# Reading an Antibody Interface, One Mutation at a Time

## The starting design and how it sits

The target is a DUF6129 domain-containing protein from Gammaproteobacteria, possibly one domain of it. The binder is an antibody Fv, a heavy chain variable domain paired with a light one. Everything below, structures and outcomes alike, is computed by a model rather than measured at a bench, so whether any of these designs really binds is unknown.

Target sequence: MIAQEELEQVASHVTTHGLSEQVITELKSKFPGKHFTWCMEDDIHTGKPVYQAEAFSIYVVNSKEHCSVLTNDLDSASGYVLAETVVD

Starting design: VH: EVQLVESGPGLVQPSQSLSITCTVSGFPLAGYHIHWVRQSPGKGLEWLGVIHYDGGTDYNAAFISRLSITKDNSKSQVFFKMNSLQPNDTAVYYCDRSTVVYFALEYWGQGTLVTVSA VL: DVLMTQSPLSLPVSLGDQASISCRSSQTVPFDEDIYLLEWYLQKPGQSPKLLIYKASTRYYGVPDRFSGSGSGTDFTLKISRVEAEDLGVYYCFQSLHLPLTFGGGTKLEIK

Structure prediction before any mutation:
């Protein structure tokens, strides 16, 4: 379960500090019950972000067994995919 | 461009250990899952295990007693180690990047042939 | 382990024919009601396998629309509407839900 307020805090943190392995570590520490993944947005082949900015998008996932599936339902979501935007 | 390249020893003596390095490029390894698959004439394609974006691992139970997968995100390298090789472990070994979600194996290395002498 | 059984083992065709390859799993592979974690790969001689279809019916990026996947439960099918020479090789199904992840035994698509 991801609260809208939590999503906004995650978005604000990434806006301020960018995306990096260090930022992922910081987010895991701040929200220890959630999973965080960093990738390139071109590698998200389907689905819609729940938050979109110029430099990144946020997708949420529901993890079941060993894999993650995109969802737009924050109530069932257990983790984040922080997708770095390719600038043309 | 996304690339995965396996580097292994080619020939291994029975009872010895196999070490293969998968070097990746074109993506930040820290965000992705890397699987290991082998292909042999006798058993076809076999999934061996995965190292997840966060360093967690899942292994095929048939191999778990002798298989270790680790990585170094800063070097963009994944390390595969399998102990106690026998001739029926002769195969082409692949590292694979799965899709960020749904675990489809979207990018495959070219594979490295490992022969265990009889 | 989930057993993946493909049929036929060999499928001889003429170029331009429609081809149909079957994959049966020993357990269902649903993630959700409408999502099955079932993939199809093509391996051409001397090459690594390449992803064609995932989630049973979704074509991977760059895969021609002559390839289609269908099925549910334990029964899945890959169809090629008009076989071209570049489609020849061995097709594998793969289930990606239950550990260990498992492949089918393969179906060789070859010229009559």
């Amino acid at each position: 379960m991801i609260a809208q307020e939590e999503l906004e805090q995650v978005a604000s943190h990434v806006t301020t500090h960018g995306l990096s392995e260090q930022v992922i570590t910081e987010l895991k520490s701040k929200f220890p019950g959630k999973h965080f993944t960093w990738c390139m947005e071109d590698d998200i082949h389907t689905g819609k972000p729940v938050y979109q900015a110029e430099a990144f998008s946020i997708y949420v996932v529901n993890s079941k067994e060993h894999c993650s599936v995109l969802t737009n339902d924050l109530d069932s979501a257990s983790g984040y995919v922080l997708a770095e935007t390719v600038v043309d | 461009e996304v690339q995965l390249v396996e580097s292994g020893p080619g020939l291994v003596q029975p009872s010895q250990s196999l070490s293969i390095t998968c070097t990746v490029s074109g993506f930040p390894l820290a965000g992705y899952h890397i699987h290991w698959v082998r292909q042999s004439p006798g058993k076809g394609l076999e999934w061996l295990g995965v190292i997840h974006y966060d360093g967690g691992t899942d292994y095929n139970a048939a191999f778990i007693s002798r298989l270790s997968i680790t990585k170094d995100n800063s070097k963009s390298q994944v390390f595969f180690k399998m102990n106690s090789l026998q001739p029926n472990d002769t195969a082409v070994y692949y590292c694979d990047r799965s899709t960020v979600v749904y675990f489809a194996l979207e990018y495959w290395g070219q594979g490295t042939l490992v022969t265990v002498s009889a | 382990d989930v057993l993946m059984t493909q049929s036929p083992l060999s499928l001889p065709v003429s170029l331009g024919d429609q081809a149909s390859i079957s994959c049966r799993s020993s357990q269902t592979v649903p993630f959700d009601e409408d999502i099955y974690l079932l993939e199809w790969y093509l391996q051409k001689p001397g090459q690594s396998p390449k992803l064609l279809i995932y989630k049973a019916s979704t074509r991977y990026y760059g895969v021609p629309d002559r390839f289609s996947g269908s099925g549910s439960g334990t029964d899945f099918t890959l169809k090629i509407s008009r076989v071209e020479a570049e489609d020849l090789g061995v097709y594998y199904c793969f289930q990606s839900l239950h550990l260990p992840l498992t492949f089918g035994g393969g179906t060789k698509l070859e010229i009559k």

Binder residues carry the prefix H: or L: for their chain; residues without a prefix belong to the target. Numbers simply count along each chain, so they won't match the usual antibody schemes.

In the starting model, the heavy chain covers most of the site. In CDR-H1, H:P28 rests on W38 and M40, H:A30 touches E21, and H:Y32 lies against C39 and D43 while hydrogen bonding to D43 and to the backbone of M40. In CDR-H2, H:Y53 leans on T37. CDR-H3 brings a salt bridge from H:R97 to D43, a greasy contact from H:V100 to C39, I44 and V81, and a backbone-to-backbone hydrogen bond from H:Y102 to S68. H:E106 hydrogen bonds to H45 but also sits near D43, which shares its negative charge. The light chain adds L:F31 over K64, C67 and V69, L:Y60 against H45, and a CDR-L3 loop gathered around H66.

Each step tests one or two mutations on the template, the best design so far. Try to guess each outcome before reading on.

## Step 1: L:Y60E

Good or bad for predicted binding: L:Y60E?

Bad; the variant is predicted to bind less well. L:Y60 is in CDR-L2, where its ring rests against H45. With glutamate there, the model no longer settles on a definite placement of the binder, so no new contact can be read. A likely reason is that a charged, flexible chain can't replace the flat aromatic surface. The template stays as it was.

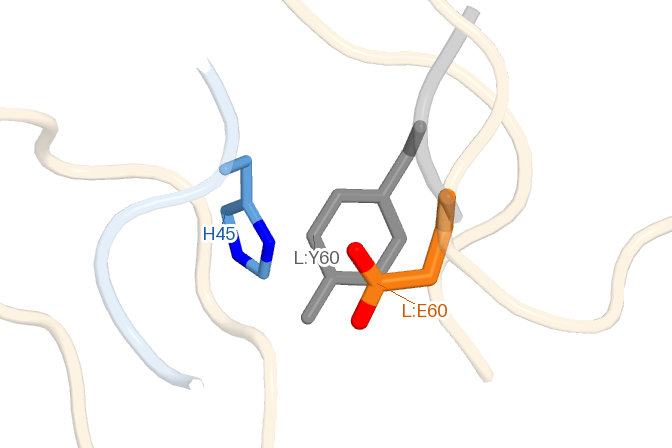
Close-up of L:Y60E, with the old side chain gray, the new one orange and the target's H45 blue. The close-ups each come from a single predicted structure, whose polar contacts are dashed; the discussion ignores those that don't recur across predictions.

## Step 2: L:F31H

Is it true, as a colleague thinks, that the L:F31H variant binds the target more poorly than the template?

Yes, your colleague is right, as far as the prediction goes. L:F31, in CDR-L1, spreads over K64, C67 and V69, and its backbone hydrogen bonds to K64. Histidine keeps a ring, but a smaller and more polar one, which probably suits this largely greasy patch less well. The model gives no trustworthy pose for the variant, and L:F31 remains in the template.

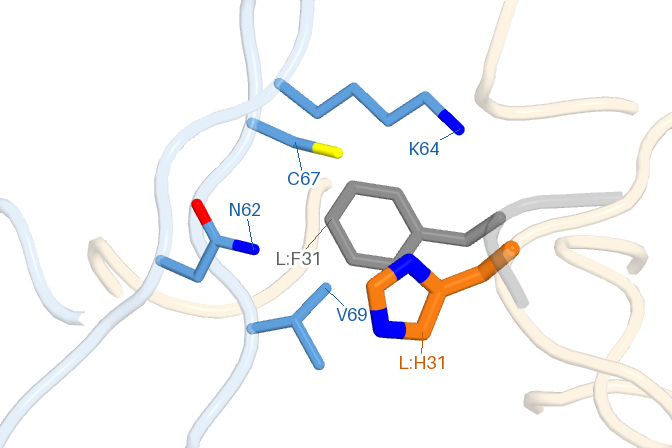
Close-up of L:F31H, the variant laid onto the earlier design's pose, with the target's N62, K64, C67 and V69.

## Step 3: H:Y32S and H:R97Y

Would H:Y32S together with H:R97Y disrupt binding to the target?

Yes, predicted binding is disrupted. Both residues reach D43: H:Y32 from CDR-H1, by packing and a hydrogen bond, and H:R97 from CDR-H3, by a salt bridge. Serine is too short to offer a tyrosine's surface, and tyrosine has no positive charge to pair with D43. Either loss could plausibly hurt, but the pair was tested together, so the blame can't be divided. Neither mutation is kept.

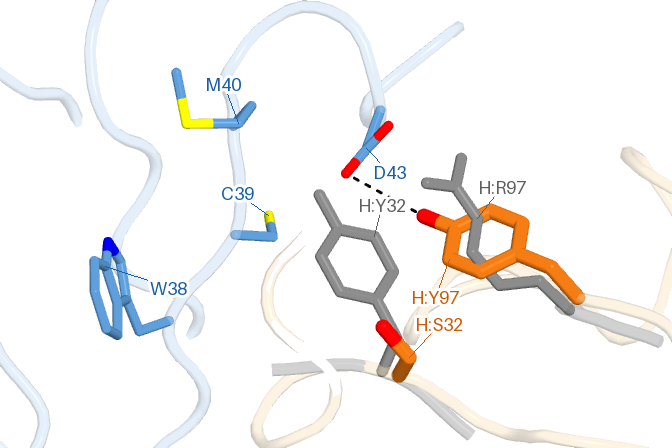
Close-up of H:Y32S and H:R97Y, with the target's W38, C39, M40 and D43.

## Step 4: H:T99S and L:F31Q

Does the variant with H:T99S and L:F31Q represent an improvement in predicted binding?

No, a regression. H:T99, in CDR-H3, only grazes H45, so trimming it to serine gives up little visible contact. L:F31 has far more to lose, and glutamine swaps its aromatic ring for a polar chain. That makes L:F31Q the likelier culprit, an inference supported by the loss seen with L:F31H alone, though this step doesn't separate the two. The template is unchanged.

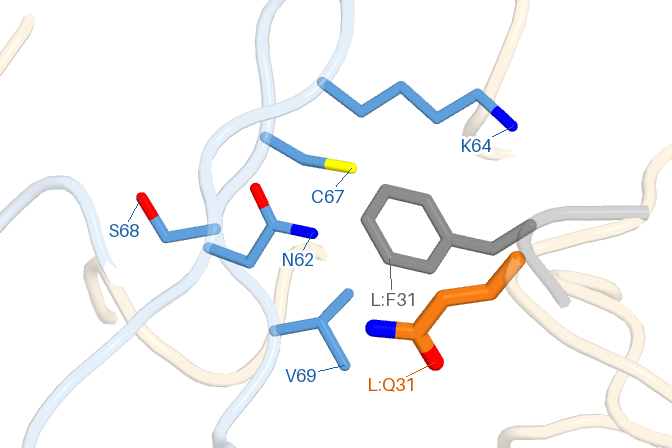
Close-up of L:F31Q, the variant laid onto the earlier design's pose, with the target's N62, K64, C67, S68 and V69.

## Step 5: L:L37N

Does L:L37N make this binder a weaker binder of the target?

Yes, weaker, by the model's estimate. L:L37 sits in CDR-L1 and makes only slight contact with C67. Asparagine is similar in size but polar, so the probable cost is a greasy side chain lost from a greasy neighbourhood. With so little contact beforehand and no dependable pose afterwards, that explanation is tentative. Leucine stays.

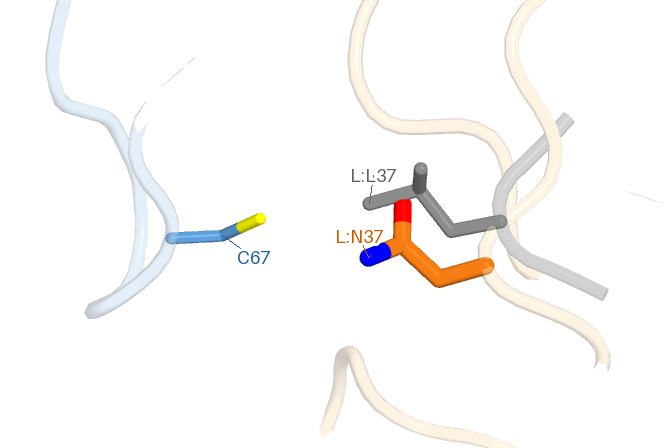
Close-up of L:L37N, with the target's C67.

## Step 6: H:R97E and L:F31D

Predict the direction in which H:R97E plus L:F31D shifts affinity for the target.

Downward; affinity is expected to drop. H:R97 holds D43 through opposite charges, and glutamate would set negative against negative. L:F31D replaces a broad ring with a small charged group beside C67 and V69. Both changes look unfavorable on simple chemistry, but they came together and the modelled complex loses its definition, so their shares remain unknown. Neither is carried forward.

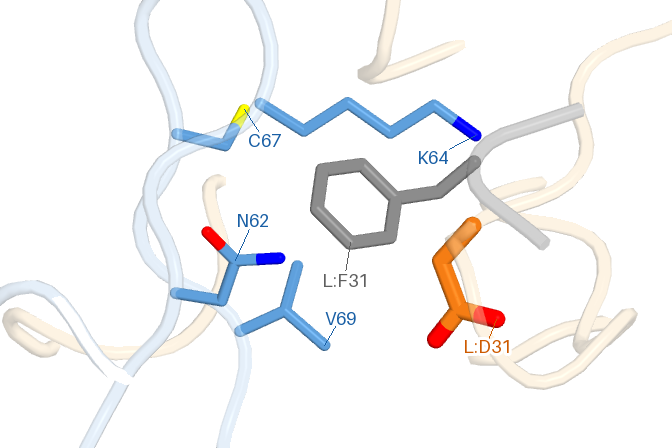
Close-up of L:F31D, with the target's N62, K64, C67 and V69.

## Step 7: H:V100R and L:S96Q

Good or bad for predicted binding: H:V100R with L:S96Q?

Bad. H:V100, in CDR-H3, nestles against C39, I44 and V81, a mostly greasy pocket where a long, charged arginine is probably unwelcome. L:S96, in CDR-L3, hydrogen bonds to H66 through its backbone, a bond that glutamine could in principle still make. That points suspicion toward the arginine, but no variant tests it alone. The template keeps valine and serine.

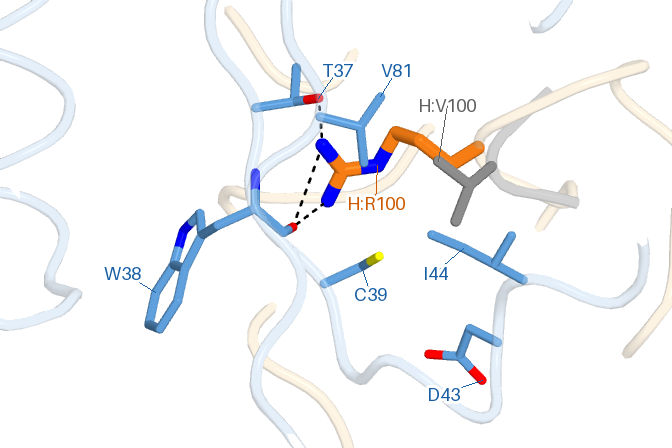
Close-up of H:V100R, with the target's T37, W38, C39, D43, I44 and V81.

## Step 8: H:Y102F and H:E106I

Is it true, as a colleague thinks, that the variant carrying H:Y102F and H:E106I binds more poorly than the template?

Yes, the prediction agrees with your colleague. Both residues are in CDR-H3. H:Y102 lies on V69 and pairs with S68 backbone to backbone; phenylalanine loses only the hydroxyl. Isoleucine at 106 removes a negative charge from beside D43, which might have helped, but it also cannot make the side-chain hydrogen bond that glutamate can offer H45. Which change matters more is unresolved, and both are dropped.

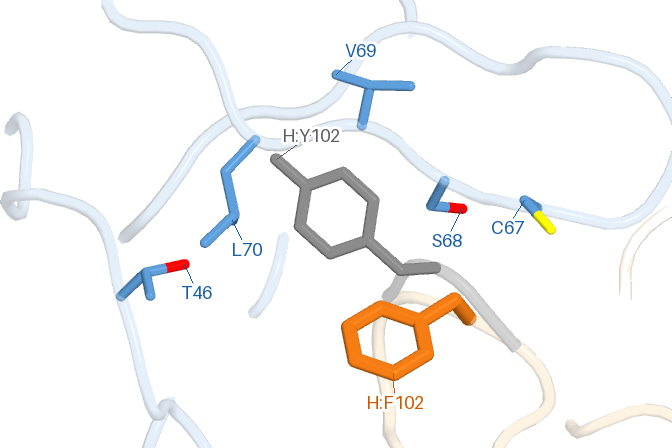
Close-up of H:Y102F, with the target's T46, C67, S68, V69 and L70.

## Step 9: H:Y53N and H:D54Y

Would H:Y53N together with H:D54Y disrupt binding to the target?

No, it enhances predicted binding. These neighbours sit in CDR-H2. At 53, a tyrosine leaning on T37 gives way to an asparagine that hydrogen bonds to it. At 54, aspartate becomes tyrosine, and both touch K28 only lightly. The swap at 53 suits a polar partner like T37, but the pair was never split, so credit belongs to both. Both mutations enter the template.

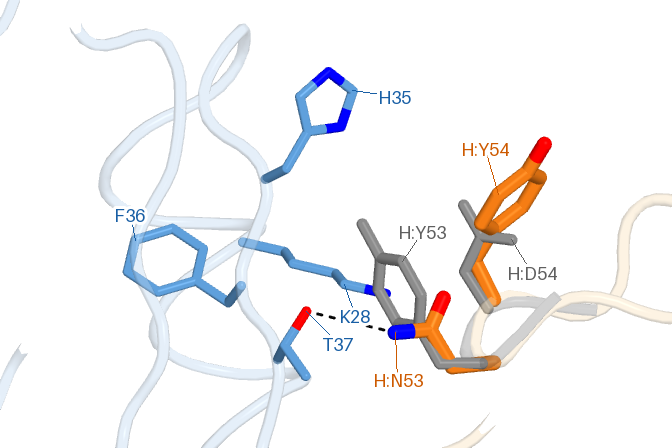
Close-up of H:Y53N and H:D54Y, with the target's K28, H35, F36 and T37.

## Step 10: L:L97F

Does the L:L97F variant represent an improvement in predicted binding?

No, a regression, and a large one. L:L97 belongs to CDR-L3 and hydrogen bonds to H66 through its backbone. Phenylalanine leaves the backbone chemistry alone, so the trouble probably comes from fitting a bulkier ring at this point in the loop. The model finds no reliable arrangement that would show this directly. Leucine remains.

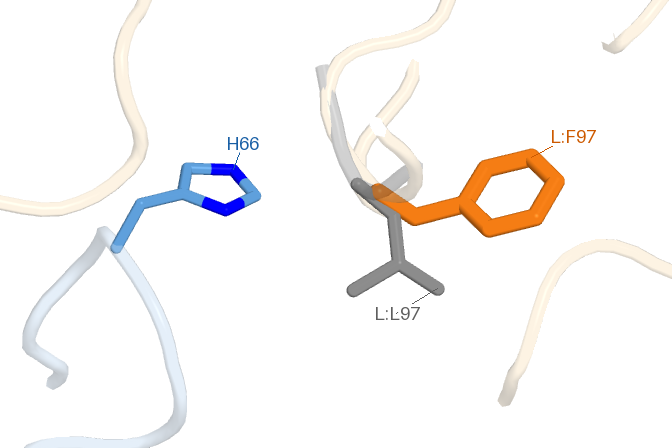
Close-up of L:L97F, the variant laid onto the earlier design's pose, with the target's H66.

## Step 11: L:Y60F

Does L:Y60F make this binder a weaker binder of the target?

Yes, much weaker, according to the prediction. This is the CDR-L2 tyrosine that rests on H45. Phenylalanine keeps the ring and drops only the hydroxyl, so the ring alone is apparently not enough. What the hydroxyl does isn't visible in the contacts, and the variant's own pose is too uncertain to help. Tyrosine stays in the template.

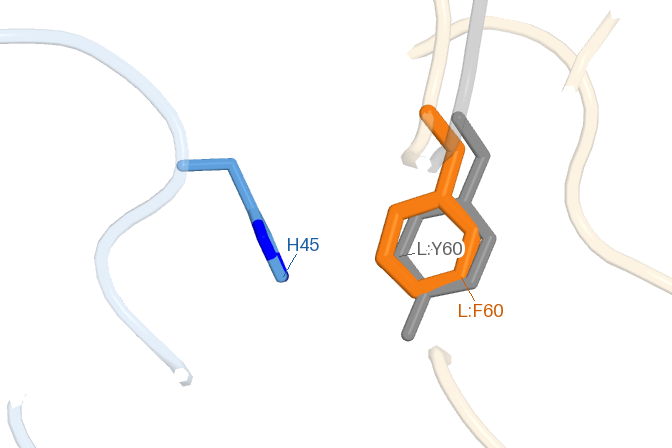
Close-up of L:Y60F, with the target's H45.

## Step 12: L:L37F and L:L97F

Predict the direction in which L:L37F combined with L:L97F shifts affinity for the target.

Downward; affinity likely drops. This time the pose is readable. L:F37 gains packing on C67 and V69, and L:F97 keeps the backbone hydrogen bond to H66. Yet across the interface, H:A30 and H:N73 both lose their packing on E21. Perhaps the added bulk in the light chain shifts how the heavy chain sits. L:L97F already fared badly alone; L:L37F has no test of its own. Neither is kept.

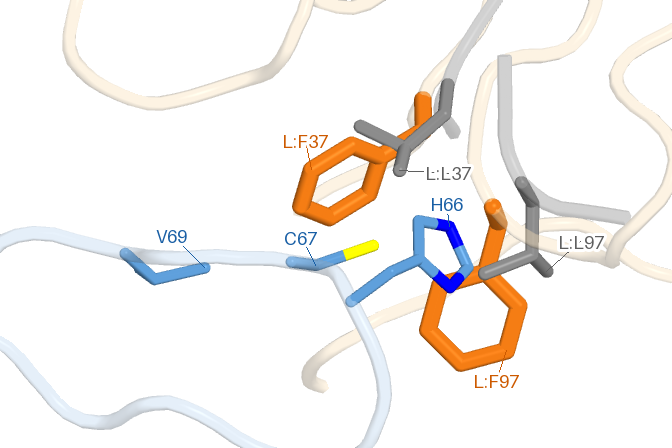
Close-up of L:L97F and L:L37F, with the target's H66, C67 and V69.

## Step 13: H:H52D

Good or bad for predicted binding: H:H52D?

Good. H:H52, in CDR-H2, barely reaches H66, and the aspartate that replaces it holds no steady contact at all. The visible gains lie next door: H:Y54 now packs on K28 and H35, while H:N53 trades its hydrogen bond to T37 for one to the backbone of F36. A smaller side chain at 52 may let the loop settle differently, though the contacts don't prove it. H:H52D joins H:Y53N and H:D54Y in the template.

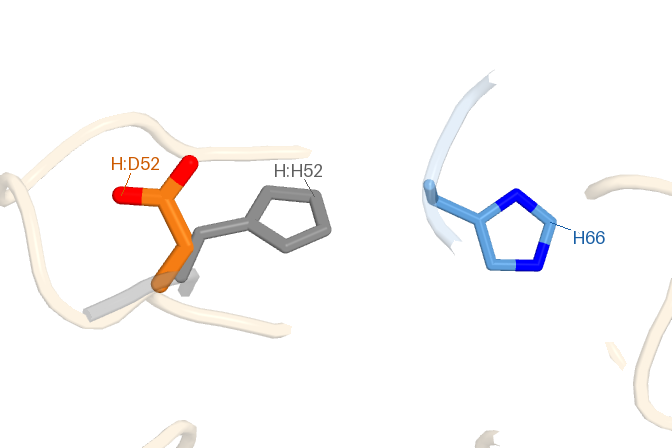
Close-up of H:H52D, with the target's H66.

## Step 14: H:P28V and H:G31Q

Is it true, as a colleague thinks, that the variant with H:P28V and H:G31Q binds more poorly than the template?

Yes, and by a wide margin in the model. In CDR-H1, H:P28 covers W38 and M40, but valine holds neither steadily. H:Q31 gains packing on W38, where glycine made only light contact. Meanwhile H:A30 leaves W38 and H:Y32 loses its hydrogen bond to the backbone of M40. The new side chain at 31 may be crowding its neighbours, but this pair can't settle that. The template is unchanged.

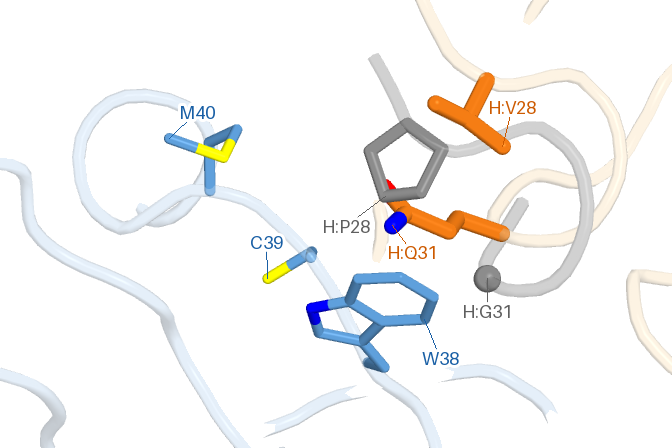
Close-up of H:G31Q and H:P28V, with the target's W38, C39 and M40.

## Step 15: H:Y32T

Would H:Y32T disrupt binding to the target?

Yes, predicted binding is badly disrupted. Here the CDR-H1 tyrosine is changed on its own. It packs on C39 and D43 and hydrogen bonds to D43 and to the backbone of M40. Threonine keeps a hydroxyl but lacks the ring and the reach, which likely explains the loss. The model can't place the variant with any certainty. H:Y32 stays.

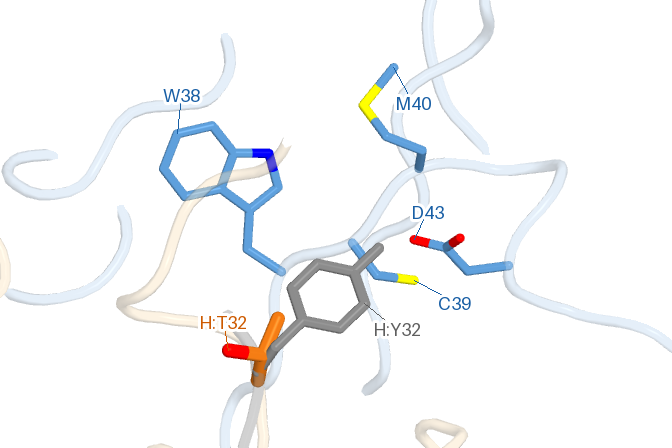
Close-up of H:Y32T, with the target's W38, C39, M40 and D43.

## Step 16: H:G31A

Does the H:G31A variant represent an improvement in predicted binding?

No, a large regression. Alanine adds a single methyl group to CDR-H1, and it does pack on W38. But H:P28 lets go of M40, H:A30 loses W38, and H:N73, a framework residue, loses its hydrogen bond to E21. Even this small side chain seems to take up room the neighbours need. Glycine is retained.

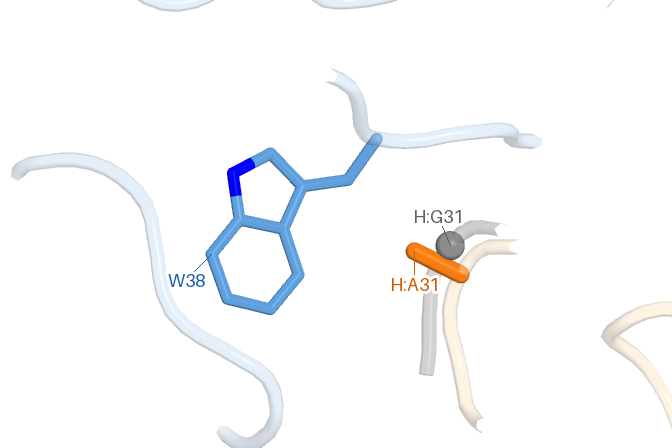
Close-up of H:G31A, with the target's W38.

## Step 17: L:L99F

Does L:L99F make this binder a weaker binder of the target?

No, a much stronger one, by prediction. L:L99 packs on H66 from CDR-L3, and phenylalanine does the same with a flat aromatic ring, probably a better match for histidine's own ring. Nearby, L:F31 and L:L97 gain packing on E65. Some contacts fade: H:V101 on S68, L:Y60 on H45, and the hydrogen bond from H:N53 to the backbone of F36. L:L99F joins the template.

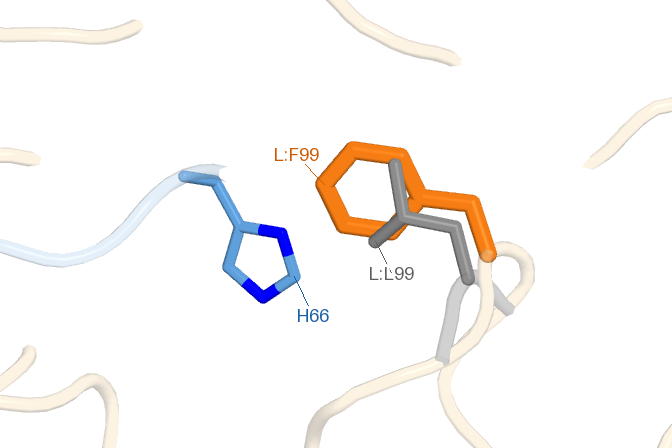
Close-up of L:L99F, with the target's H66.

## Step 18: L:L37M and L:Y60F

Predict the direction in which L:L37M plus L:Y60F shifts affinity for the target.

Downward, and steeply; affinity is expected to fall. Locally, things look fine: L:M37 packs on C67 and L:F60 packs on H45, where each earlier residue made only light contact. But H:V100 abandons C39, I44 and V81 for T37 and a backbone hydrogen bond to S68. L:Y60F was also costly alone, which makes it a suspect, while L:L37M remains untested by itself. Neither is adopted.

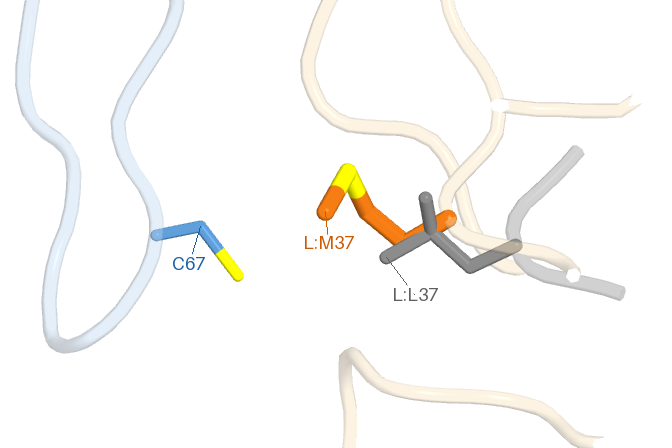
Close-up of L:L37M, with the target's C67.

## The best design

The best design overall is the template from step 17. It carries H:H52D, H:Y53N, H:D54Y and L:L99F, and is predicted to bind far better than the starting design.

Final sequence: VH: EVQLVESGPGLVQPSQSLSITCTVSGFPLAGYHIHWVRQSPGKGLEWLGVIDNYGGTDYNAAFISRLSITKDNSKSQVFFKMNSLQPNDTAVYYCDRSTVVYFALEYWGQGTLVTVSA VL: DVLMTQSPLSLPVSLGDQASISCRSSQTVPFDEDIYLLEWYLQKPGQSPKLLIYKASTRYYGVPDRFSGSGSGTDFTLKISRVEAEDLGVYYCFQSLHFPLTFGGGTKLEIK

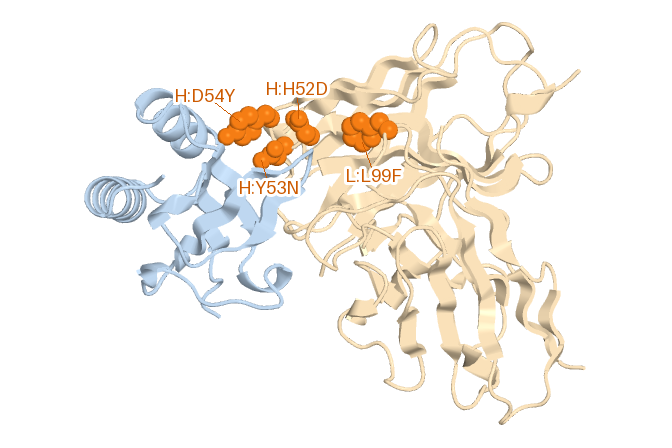
The whole final complex, with the target pale blue, the binder pale orange, and the side chains that differ from the start shown as orange spheres.

## What this target wants from a binder

The predictions favor a tyrosine at H:32, whose ring and hydroxyl serve C39, D43 and the backbone of M40. Threonine alone fails there, and serine fails in a pair. Beside it, H:G31 should stay bare: alanine alone is costly, and glutamine fares no better alongside H:P28V. Keeping H:P28 over W38 and M40 is sensible, though its own share is untested.

In CDR-H2, the favored set is aspartate, asparagine and tyrosine at H:52 to H:54. In the final model H:Y54 does the visible work, packing on K28 and H35 and hydrogen bonding to the backbone of F36. Only H:H52D was shown to help by itself.

In CDR-H3, a positive charge facing D43 and a small greasy residue facing C39, I44 and V81 both make chemical sense. Changes at H:R97, H:V100, H:Y102 and H:E106 all came in losing pairs, so keeping these residues is cautious advice, not an isolated lesson.

On the light chain, L:31 wants a large greasy ring over K64, C67 and V69; histidine alone lowers the prediction, and the polar or charged replacements also lose in pairs. L:Y60 needs its whole tyrosine, since neither glutamate nor phenylalanine will do. L:L37 is best left as leucine: asparagine hurts, and the larger or more flexible greasy options lose in company. Around H66, placement matters: an aromatic ring is favored at L:99 but not at L:97.

The broader lesson is to look beyond the mutated residue. Several variants gain a contact where they are changed and still lose overall as neighbours shift. For this target, the predictions favor aromatic and greasy surfaces in their established places, opposite charge near D43, and no added bulk where the loops are already close.